# Minibinder mutations against a bacterial octanoyltransferase

The target is a bacterial octanoyltransferase.

Target sequence: MKIEVCHLGRTRYADAWELQRRLFELSLRGVTGDLLLLTEHEPVYTLGKGGDQNHLLASDEELSRDGTEVFRIDRGGDITYHGPGQIVGYPILNLQRHTPDIHKYLRDLEEVIIRALARFNIEGAREGGLTGVWVHGEKIAALGVKVSKWITMHGFALNVNTDLQRFARIIPCGIFHKGVTSMEQILGRNLPLADVEGILSESFSEVFGCTPVTITPDALMERVRSHHQLT

Starting binder: EIELIEDDFLAFVSDEFLAAFREVAEQLEPGEESSFEFEGETYYVDRQDAKEYNKDSSYYDFAGWDLINLFDDDGDYFQVAAAR

The two are predicted to dock like this:
């Protein structure tokens, strides 16, 4: 079973979200198989289906000054931050070819990240009753997904070199007292995102029992354009 | 007996919704599906047989449980409960 891995570089959130919707439609039609999109985003706050606007503490004026966008979106979860230095992974999977179990899917995504962190000598953990991956009680990765007709959208975000001060403007999942961390903070050095993306791809392939094949952004976009029809 | 899975979906549904859901879910045998109406919308509920899924996982609590899915007319799936 193959998974096509696409390293998108740095993208605007809206563009990546539209790409996910297009790939969802192609997957539903059986035109494409499983995909893993890996990207950074320009600074953005997203509010999921459980999102409470009061959990965003920054004013509209502060956000405008920073060039930071805000979106209300259809993933699970509350508010989170994406920005430079954070790797965001968007698996577009048909879970019927894997295990059609959304709870297990979330635990499998946590396992991907835990195994990837172990390759850098970081011991990641799960916290009971909370999604995500944690190191010494601080969140290093967040998960939020949507599953429609057994096809996945959204996914995970791993703090590699993330500007953690951006989290001071939110109360993630209504949990004000729990902090966040990053690989850079733990290791005391900046890491090349490409190295971490490569290890995430390997870990993903191990957990989901698939063979990674790289697809370039240009080839992926051509597939989308050549098969897209308004429905 | 069914057990609710902690999931973000549950954070924003009413107690009345949960009661309607439980009434349907508690009647399902493995492999069965049913539905209920709530506030003009149709919701579907199915029970996935634990014998058909990987039961050996060291990192989640519901290995070996039947899974109760909730989905709407758009096909959006929410996994909100498990059963033995």
């Amino acid at each position: 079973m193959k998974i096509e891995v696409c390293h998108l570089g740095r993208t605007r959130y809206a563009d990546a979200w539209e790409l996910q919707r297009r790939l969802f439609e192609l997957s539903l039609r059986g035109v494409t198989g499983d995909l893993l999109l890996l990207t950074e985003h320009e600074p953005v706050y997203t509010l999921g289906k459980g999102g409470d606007q009061n959990h965003l503490l920054a004013s509209d004026e502060e956000l405008s000054r920073d060039g930071t966008e805000v979106f209300r979106i259809d993933r699970g979860g509350d508010i989170t931050y994406h920005g430079p230095g954070q790797i965001v992974g968007y698996p577009i999977l048909n879970l019927q070819r894997h295990t059609p179990d959304i709870h297990k899917y979330l635990r499998d995504l946590e396992e991907v990240i835990i195994r990837a962190l172990a390759r850098f000598n970081i011991e990641g953990a799960r916290e009971g009753g909370l999604t995500g991956v944690w190191v010494h009680g601080e969140k290093i990765a967040a998960l939020g997904v949507k599953v429609s007709k057994w096809i996945t959208m959204h996914g995970f975000a791993l703090n590699v070199n993330t500007d953690l001060q951006r989290f001071a403007r939110i109360i993630p999942c209504g949990i004000f007292h729990k902090g966040v961390t990053s690989m850079e903070q733990i290791l005391g050095r900046n890491l090349p995102l490409a190295d971490v993306e490569g290890i995430l791809s390997e870990s993903f392939s191990e957990v989901f029992g698939c063979t990674p094949v790289t697809i370039t952004p240009d080839a992926l976009m051509e597939r989308v354009r050549s098969h897209h029809q308004l429905t | 007996e069914i057990e609710l899975i902690e999931d973000d979906f549950l954070a924003f549904v009413s107690d009345e919704f949960l009661a309607a859901f439980r009434e349907v879910a508690e009647q399902l045998e493995p492999g069965e599906e049913s539905s209920f109406e709530f506030e003009g919308e149709t919701y579907y509920v199915d029970r996935q047989d634990a014998k058909e899924y990987n039961k050996d996982s060291s990192y989640y609590d519901f290995a070996g449980w039947d899974l109760i899915n909730l989905f709407d007319d758009d096909g959006d799936y929410f996994q909100v409960a498990a059963a033995r």

All structures and outcomes here are computed, not measured: each effect reflects how a structure prediction model scores the interface.

## Phe62→Glu, Tyr77→Arg and Gln79→Lys

The binder's Phe62 rests on target His103. Its Tyr77 lies against Ile102, Val147, Lys149 and Trp150, and its Gln79 hydrogen-bonds to Asp101 and the His103 backbone. The mutant scores far below the starting design, and the model cannot place it reliably. Burying new charges may be the cost, though no single mutation can be blamed.

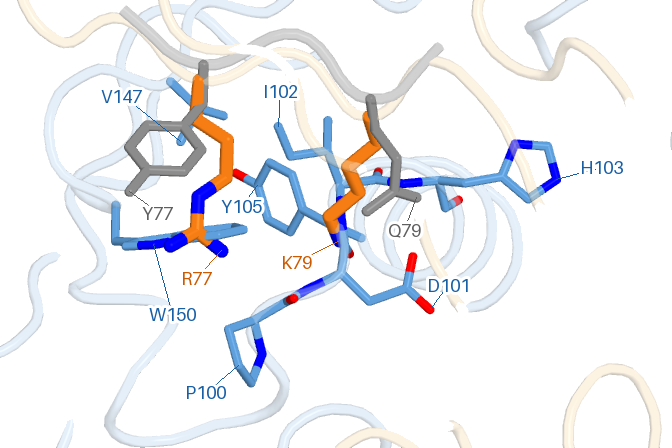
Tyr77→Arg and Gln79→Lys overlaid on the earlier pose, with old side chains gray, new ones orange and target residues, including Asp101, Ile102 and Trp150, blue. Here and below, any dashes link polar atoms that lie close in one sampled model; only those that persist from model to model count as bonds in the text.

## Phe9→Lys

Phe9, in a binder loop, has no steady contact with the target. With lysine there, the design scores far below the start and has no dependable pose. The contacts do not explain the loss.

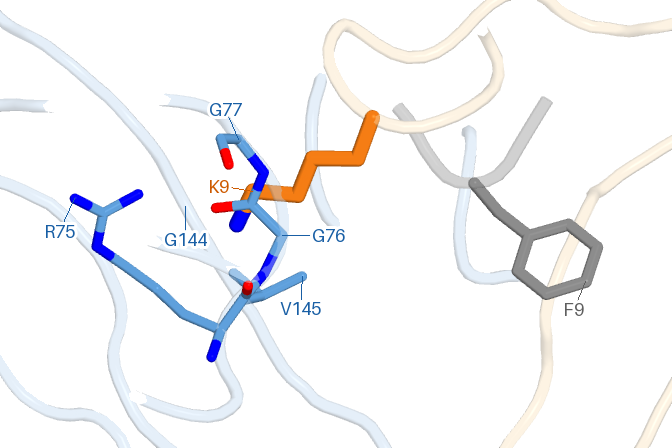
Phe9→Lys overlaid on the earlier pose, near target Arg75, Gly76 and Gly77.

## Ile5→Asp

The binder's loop residue Ile5 leans on His103 in a target helix. This mutant scores far below the starting design, and its placement is uncertain. Aspartate probably cannot supply the nonpolar surface that isoleucine offers the histidine ring.

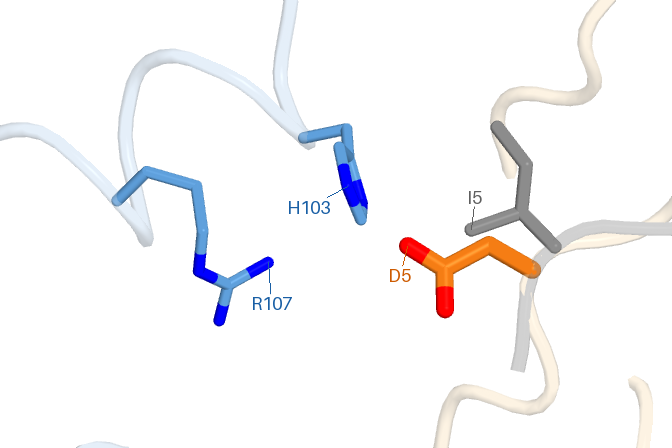
Ile5→Asp overlaid on the earlier pose, beside target His103 and Arg107.

## Asp61→Glu

Asp61 sits in a binder loop without a consistent target partner. Lengthening it by one carbon gives a mutant that scores above the start and becomes the best design so far. Glu61 finds no partner either, and binder Tyr53 loses contact with target Thr99, so the gain has no evident cause at the interface.

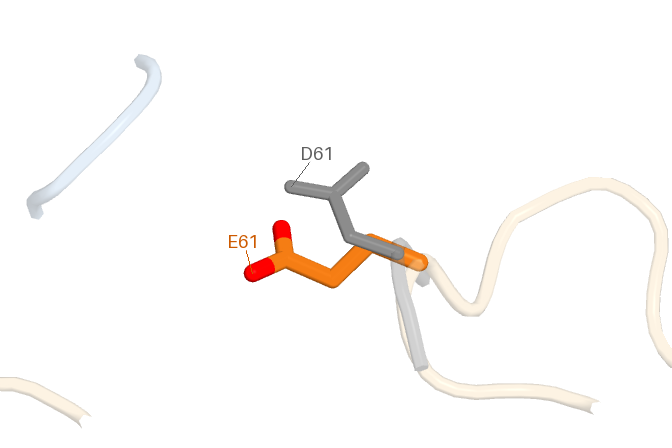
Asp61→Glu, with no target residue near enough to draw.

## Tyr60→Asn, Gly75→Thr and Phe78→Leu

Binder Tyr60 hydrogen-bonds to target Asp101 and lies along His103, Lys104 and Arg107. Gly75 pairs its backbone with target Lys149, and Phe78 grazes target Lys49 and Ile102. The combination scores far below the best design so far, with no reliable pose. Losing the broad tyrosine contact could be responsible, as could straining the glycine loop with a branched residue.

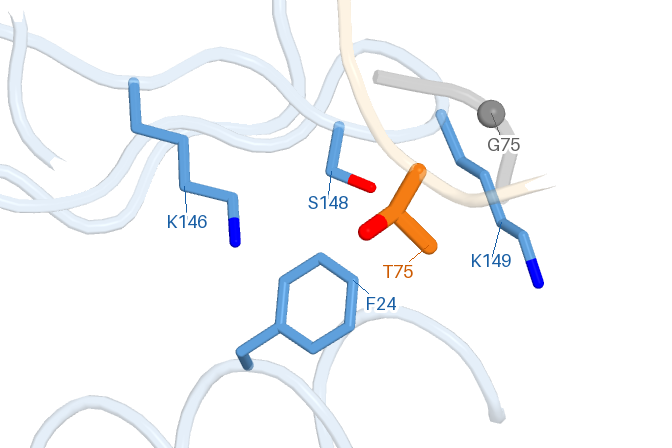
Gly75→Thr overlaid on the earlier pose, near target Lys146, Ser148 and Lys149.

## Phe12→Ile, Leu67→Phe and Asp74→Ala

In the binder, Phe12 touches target Gly50, the strand residue Leu67 meets Asp101, and Asp74 brushes Ser148 and Lys149. The mutant scores far below the best design so far and cannot be positioned with confidence. A ring at position 67 may crowd the interface, but the three effects are not separated.

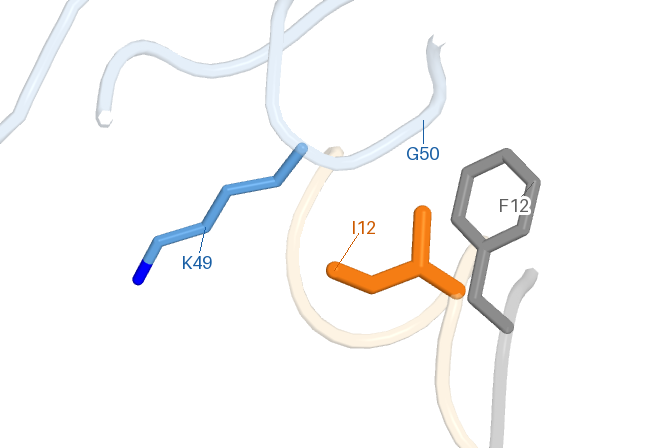
Phe12→Ile beside target Lys49 and Gly50.

## Tyr77→Ile

Binder Tyr77 contacts target Val147, Lys149 and Trp150, with a hydrogen bond to Trp150 and a backbone pairing with Val147. The isoleucine mutant scores far above the best design so far and is carried forward with Glu61. Ile77 gives up the bond to Trp150 but keeps the other contacts and reaches target Ile102, while binder Phe71 settles against Trp150. A compact, branched side chain seems to suit this largely hydrophobic patch better than a long phenol does.

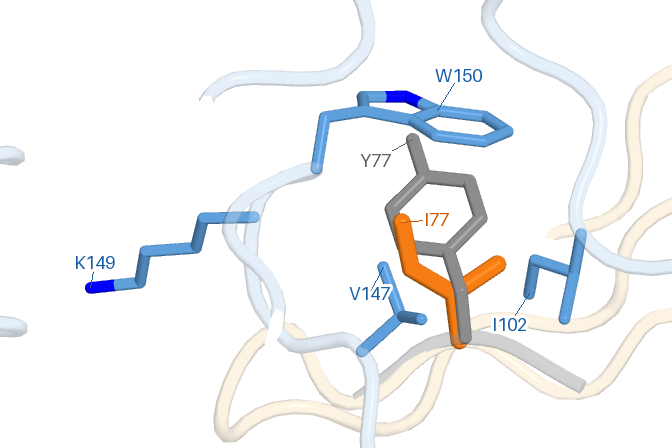
Tyr77→Ile among target Ile102, Val147, Lys149 and Trp150.

## Tyr53→Asn, Asp76→Leu and Gln79→Met

Binder Tyr53 rests on target Pro100, Asp76 hydrogen-bonds to Ser148, and Gln79 bonds to the backbone of Ile102 and His103. Together the mutations score far below the best design so far, and no trustworthy pose emerges. Leucine and methionine cannot reproduce those side-chain hydrogen bonds, which is a plausible cause, although removing the ring from Pro100 may also matter.

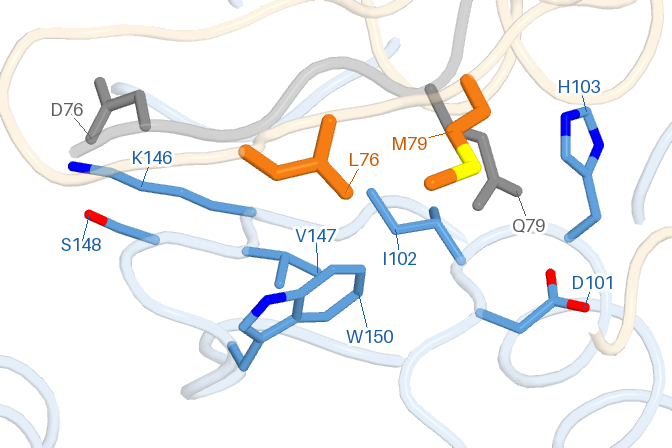
Gln79→Met and Asp76→Leu with target Asp101, Ile102, His103 and Ser148.

## Glu6→Thr, Tyr59→Arg and Phe62→Lys

Binder Tyr59 lies against target Arg107, Asp108, Glu111 and Arg126, hydrogen-bonding to Asp108. Phe62 only skims target His103, and Glu6 has no lasting contact. This mutant scores far below the best design so far.

Arg59 forms a salt bridge with Asp108 but sits close to the target's positive Lys104 and Arg126, and neither Thr6 nor Lys62 engages. Binder Tyr60 loses its hold on Asp101 and Lys104, while Asp76 gains a salt bridge to target Lys49. Repulsion and lost packing may outweigh the new ion pairs.

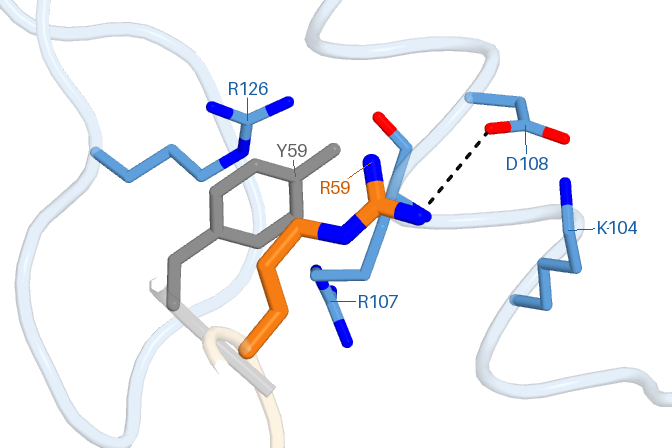
Tyr59→Arg near target Lys104, Arg107, Asp108 and Arg126, with the old binder overlaid on the new pose.

## Tyr59→His

Here binder Tyr59, which spans target Arg107, Asp108, Glu111 and Arg126, changes alone. Histidine scores below the best design so far. It just reaches the two arginines and makes no bond to Asp108, and neighboring Tyr60 no longer packs against target Asp101 and Lys104. The smaller ring appears too short to cover this site.

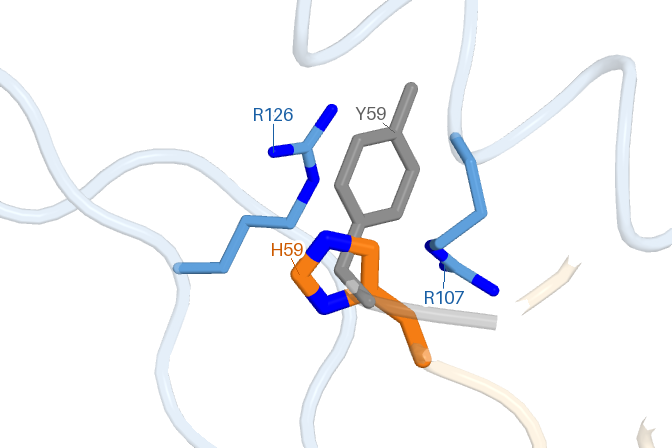
Tyr59→His near target Arg107 and Arg126, with the old binder overlaid on the new pose.

## Lys55→Ala, Ile77→Val and Phe78→Val

Binder Lys55 forms a salt bridge with target Asp101 and touches Thr99 and Lys104. Ile77 occupies the patch around target Val147, and Phe78 lightly meets Lys49. Shortening all three gives a mutant that scores below the best design so far.

Ala55 and Val78 make no steady contact, and Val77 keeps all its partners except Lys149. The binder shifts, gaining contacts with target Arg107, Leu130 and Thr131 while losing others with Gly50, Gly77 and Pro100. The missing salt bridge at position 55 and the reduced packing are both possible causes.

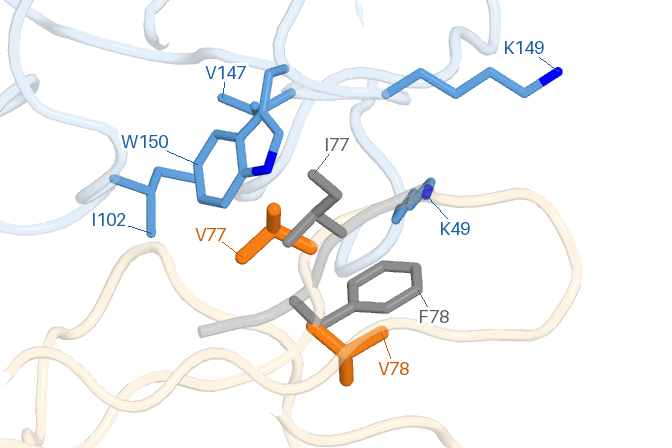
Ile77→Val and Phe78→Val with target Lys49, Ile102, Val147, Lys149 and Trp150.

## Phe9→Lys with Glu61 and Ile77 in place

Binder Phe9 still lacks a steady target partner in this background. The lysine mutant scores far below the best design so far. Lys9 also makes no stable contact, and the only addition is a salt bridge from binder Asp76 to target Lys49, which leaves the drop unexplained.

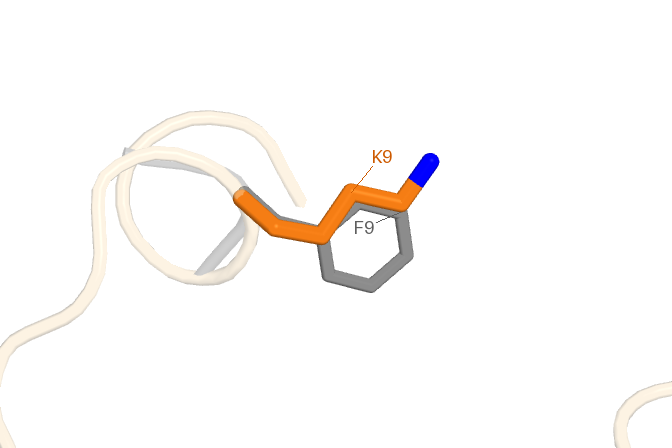
Phe9→Lys, with no target residue within drawing range.

## Asp76→Lys

The binder's loop residue Asp76 hydrogen-bonds to Ser148 on a target strand. With its charge reversed, the design scores far below the best design so far and has no reliable pose. Target Lys146 and Lys149 flank that serine, so another lysine is probably repelled, and it cannot accept a hydrogen bond as aspartate does.

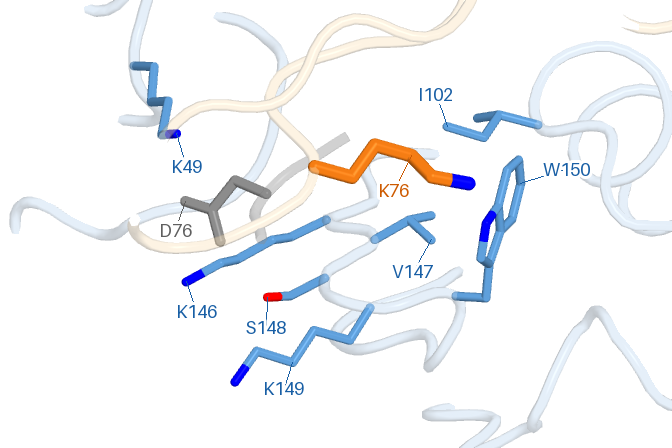
Asp76→Lys overlaid on the earlier pose, near target Lys49, Lys146, Ser148 and Lys149.

## Phe9→Lys, Lys55→Arg and Phe78→Leu

Binder Phe9 has no regular partner, Lys55 pairs with target Asp101 alongside Thr99 and Lys104, and Phe78 grazes target Lys49. The mutant scores above the best design so far, and all three mutations are kept.

Arg55 and Leu78 retain their predecessors' contacts. Lys9 now bonds backbone to backbone with target Gly77, while binder Asp8 leaves Gly77 for His103 and Leu106, and Asp7 reaches target Gly129. Binder Ile77 loses touch with Ile102 and Lys149. Since Phe9→Lys alone scores far lower in both backgrounds, its effect seems to depend on the accompanying mutations, perhaps through this loop rearrangement. None of the three can take individual credit.

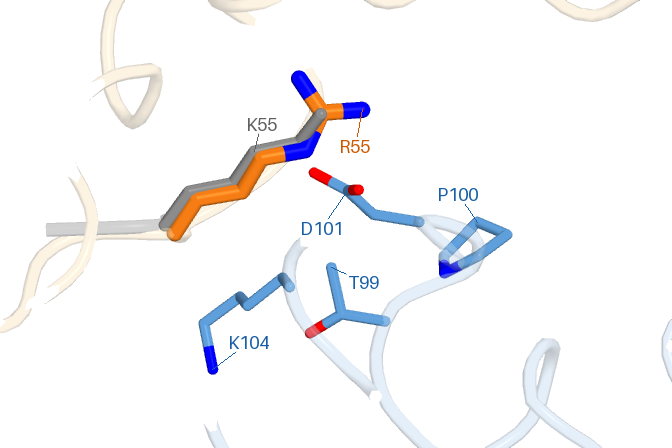
Lys55→Arg beside target Thr99, Pro100, Asp101 and Lys104.

## Tyr59→Arg

Binder Tyr59 still covers target Arg107, Glu111 and Arg126 and bonds to Asp108. Arginine in its place scores far below the best design so far. Arg59 holds no steady contact and the pose moves: binder Glu6 displaces Asp8 at target His103 and Leu106, and Asp7 leaves Gly129. Taken with the histidine result, this suggests that the site favors a long, neutral aromatic side chain.

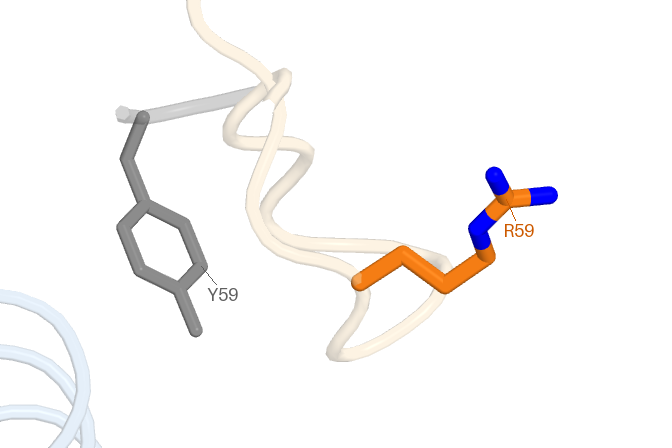
Tyr59→Arg with the old binder overlaid on the new pose and no target residue close enough to show.

## The final design and what the target favors

The best design overall carries Phe9→Lys, Lys55→Arg, Asp61→Glu, Tyr77→Ile and Phe78→Leu. It scores far above the start, and its interface is predicted with confidence.

Final binder: EIELIEDDKLAFVSDEFLAAFREVAEQLEPGEESSFEFEGETYYVDRQDAKEYNRDSSYYEFAGWDLINLFDDDGDILQVAAAR

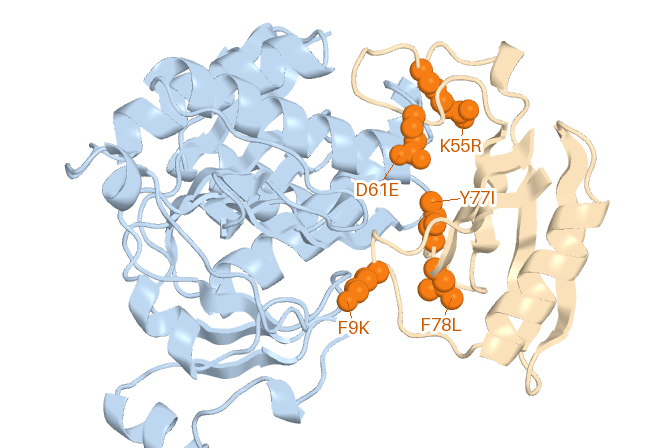
The final complex, with the target pale blue, the binder pale orange and side chains that differ from the start as orange spheres.

The predictions favor a binder that holds two neighboring target surfaces. Along the stretch from Asp101 to Glu111, single mutations support tyrosine at binder position 59 and a nonpolar residue such as isoleucine at 5. Tyr60, Gln79 and a positive side chain at 55 facing target Asp101 also look worth keeping, though they are only changed in combinations.

At the target's Val147 to Trp150 segment, the predictions favor isoleucine at binder position 77, aspartate at 76 to meet Lys146 and Ser148, and intact backbone pairing from positions 75 and 77. They disfavor a positive charge at 59 or 76, histidine at 59 and aspartate at 5. Lysine at 9 is favored only in the company of Arg55 and Leu78, and both it and Glu61 show that side chains without a clear target partner can still change predicted binding.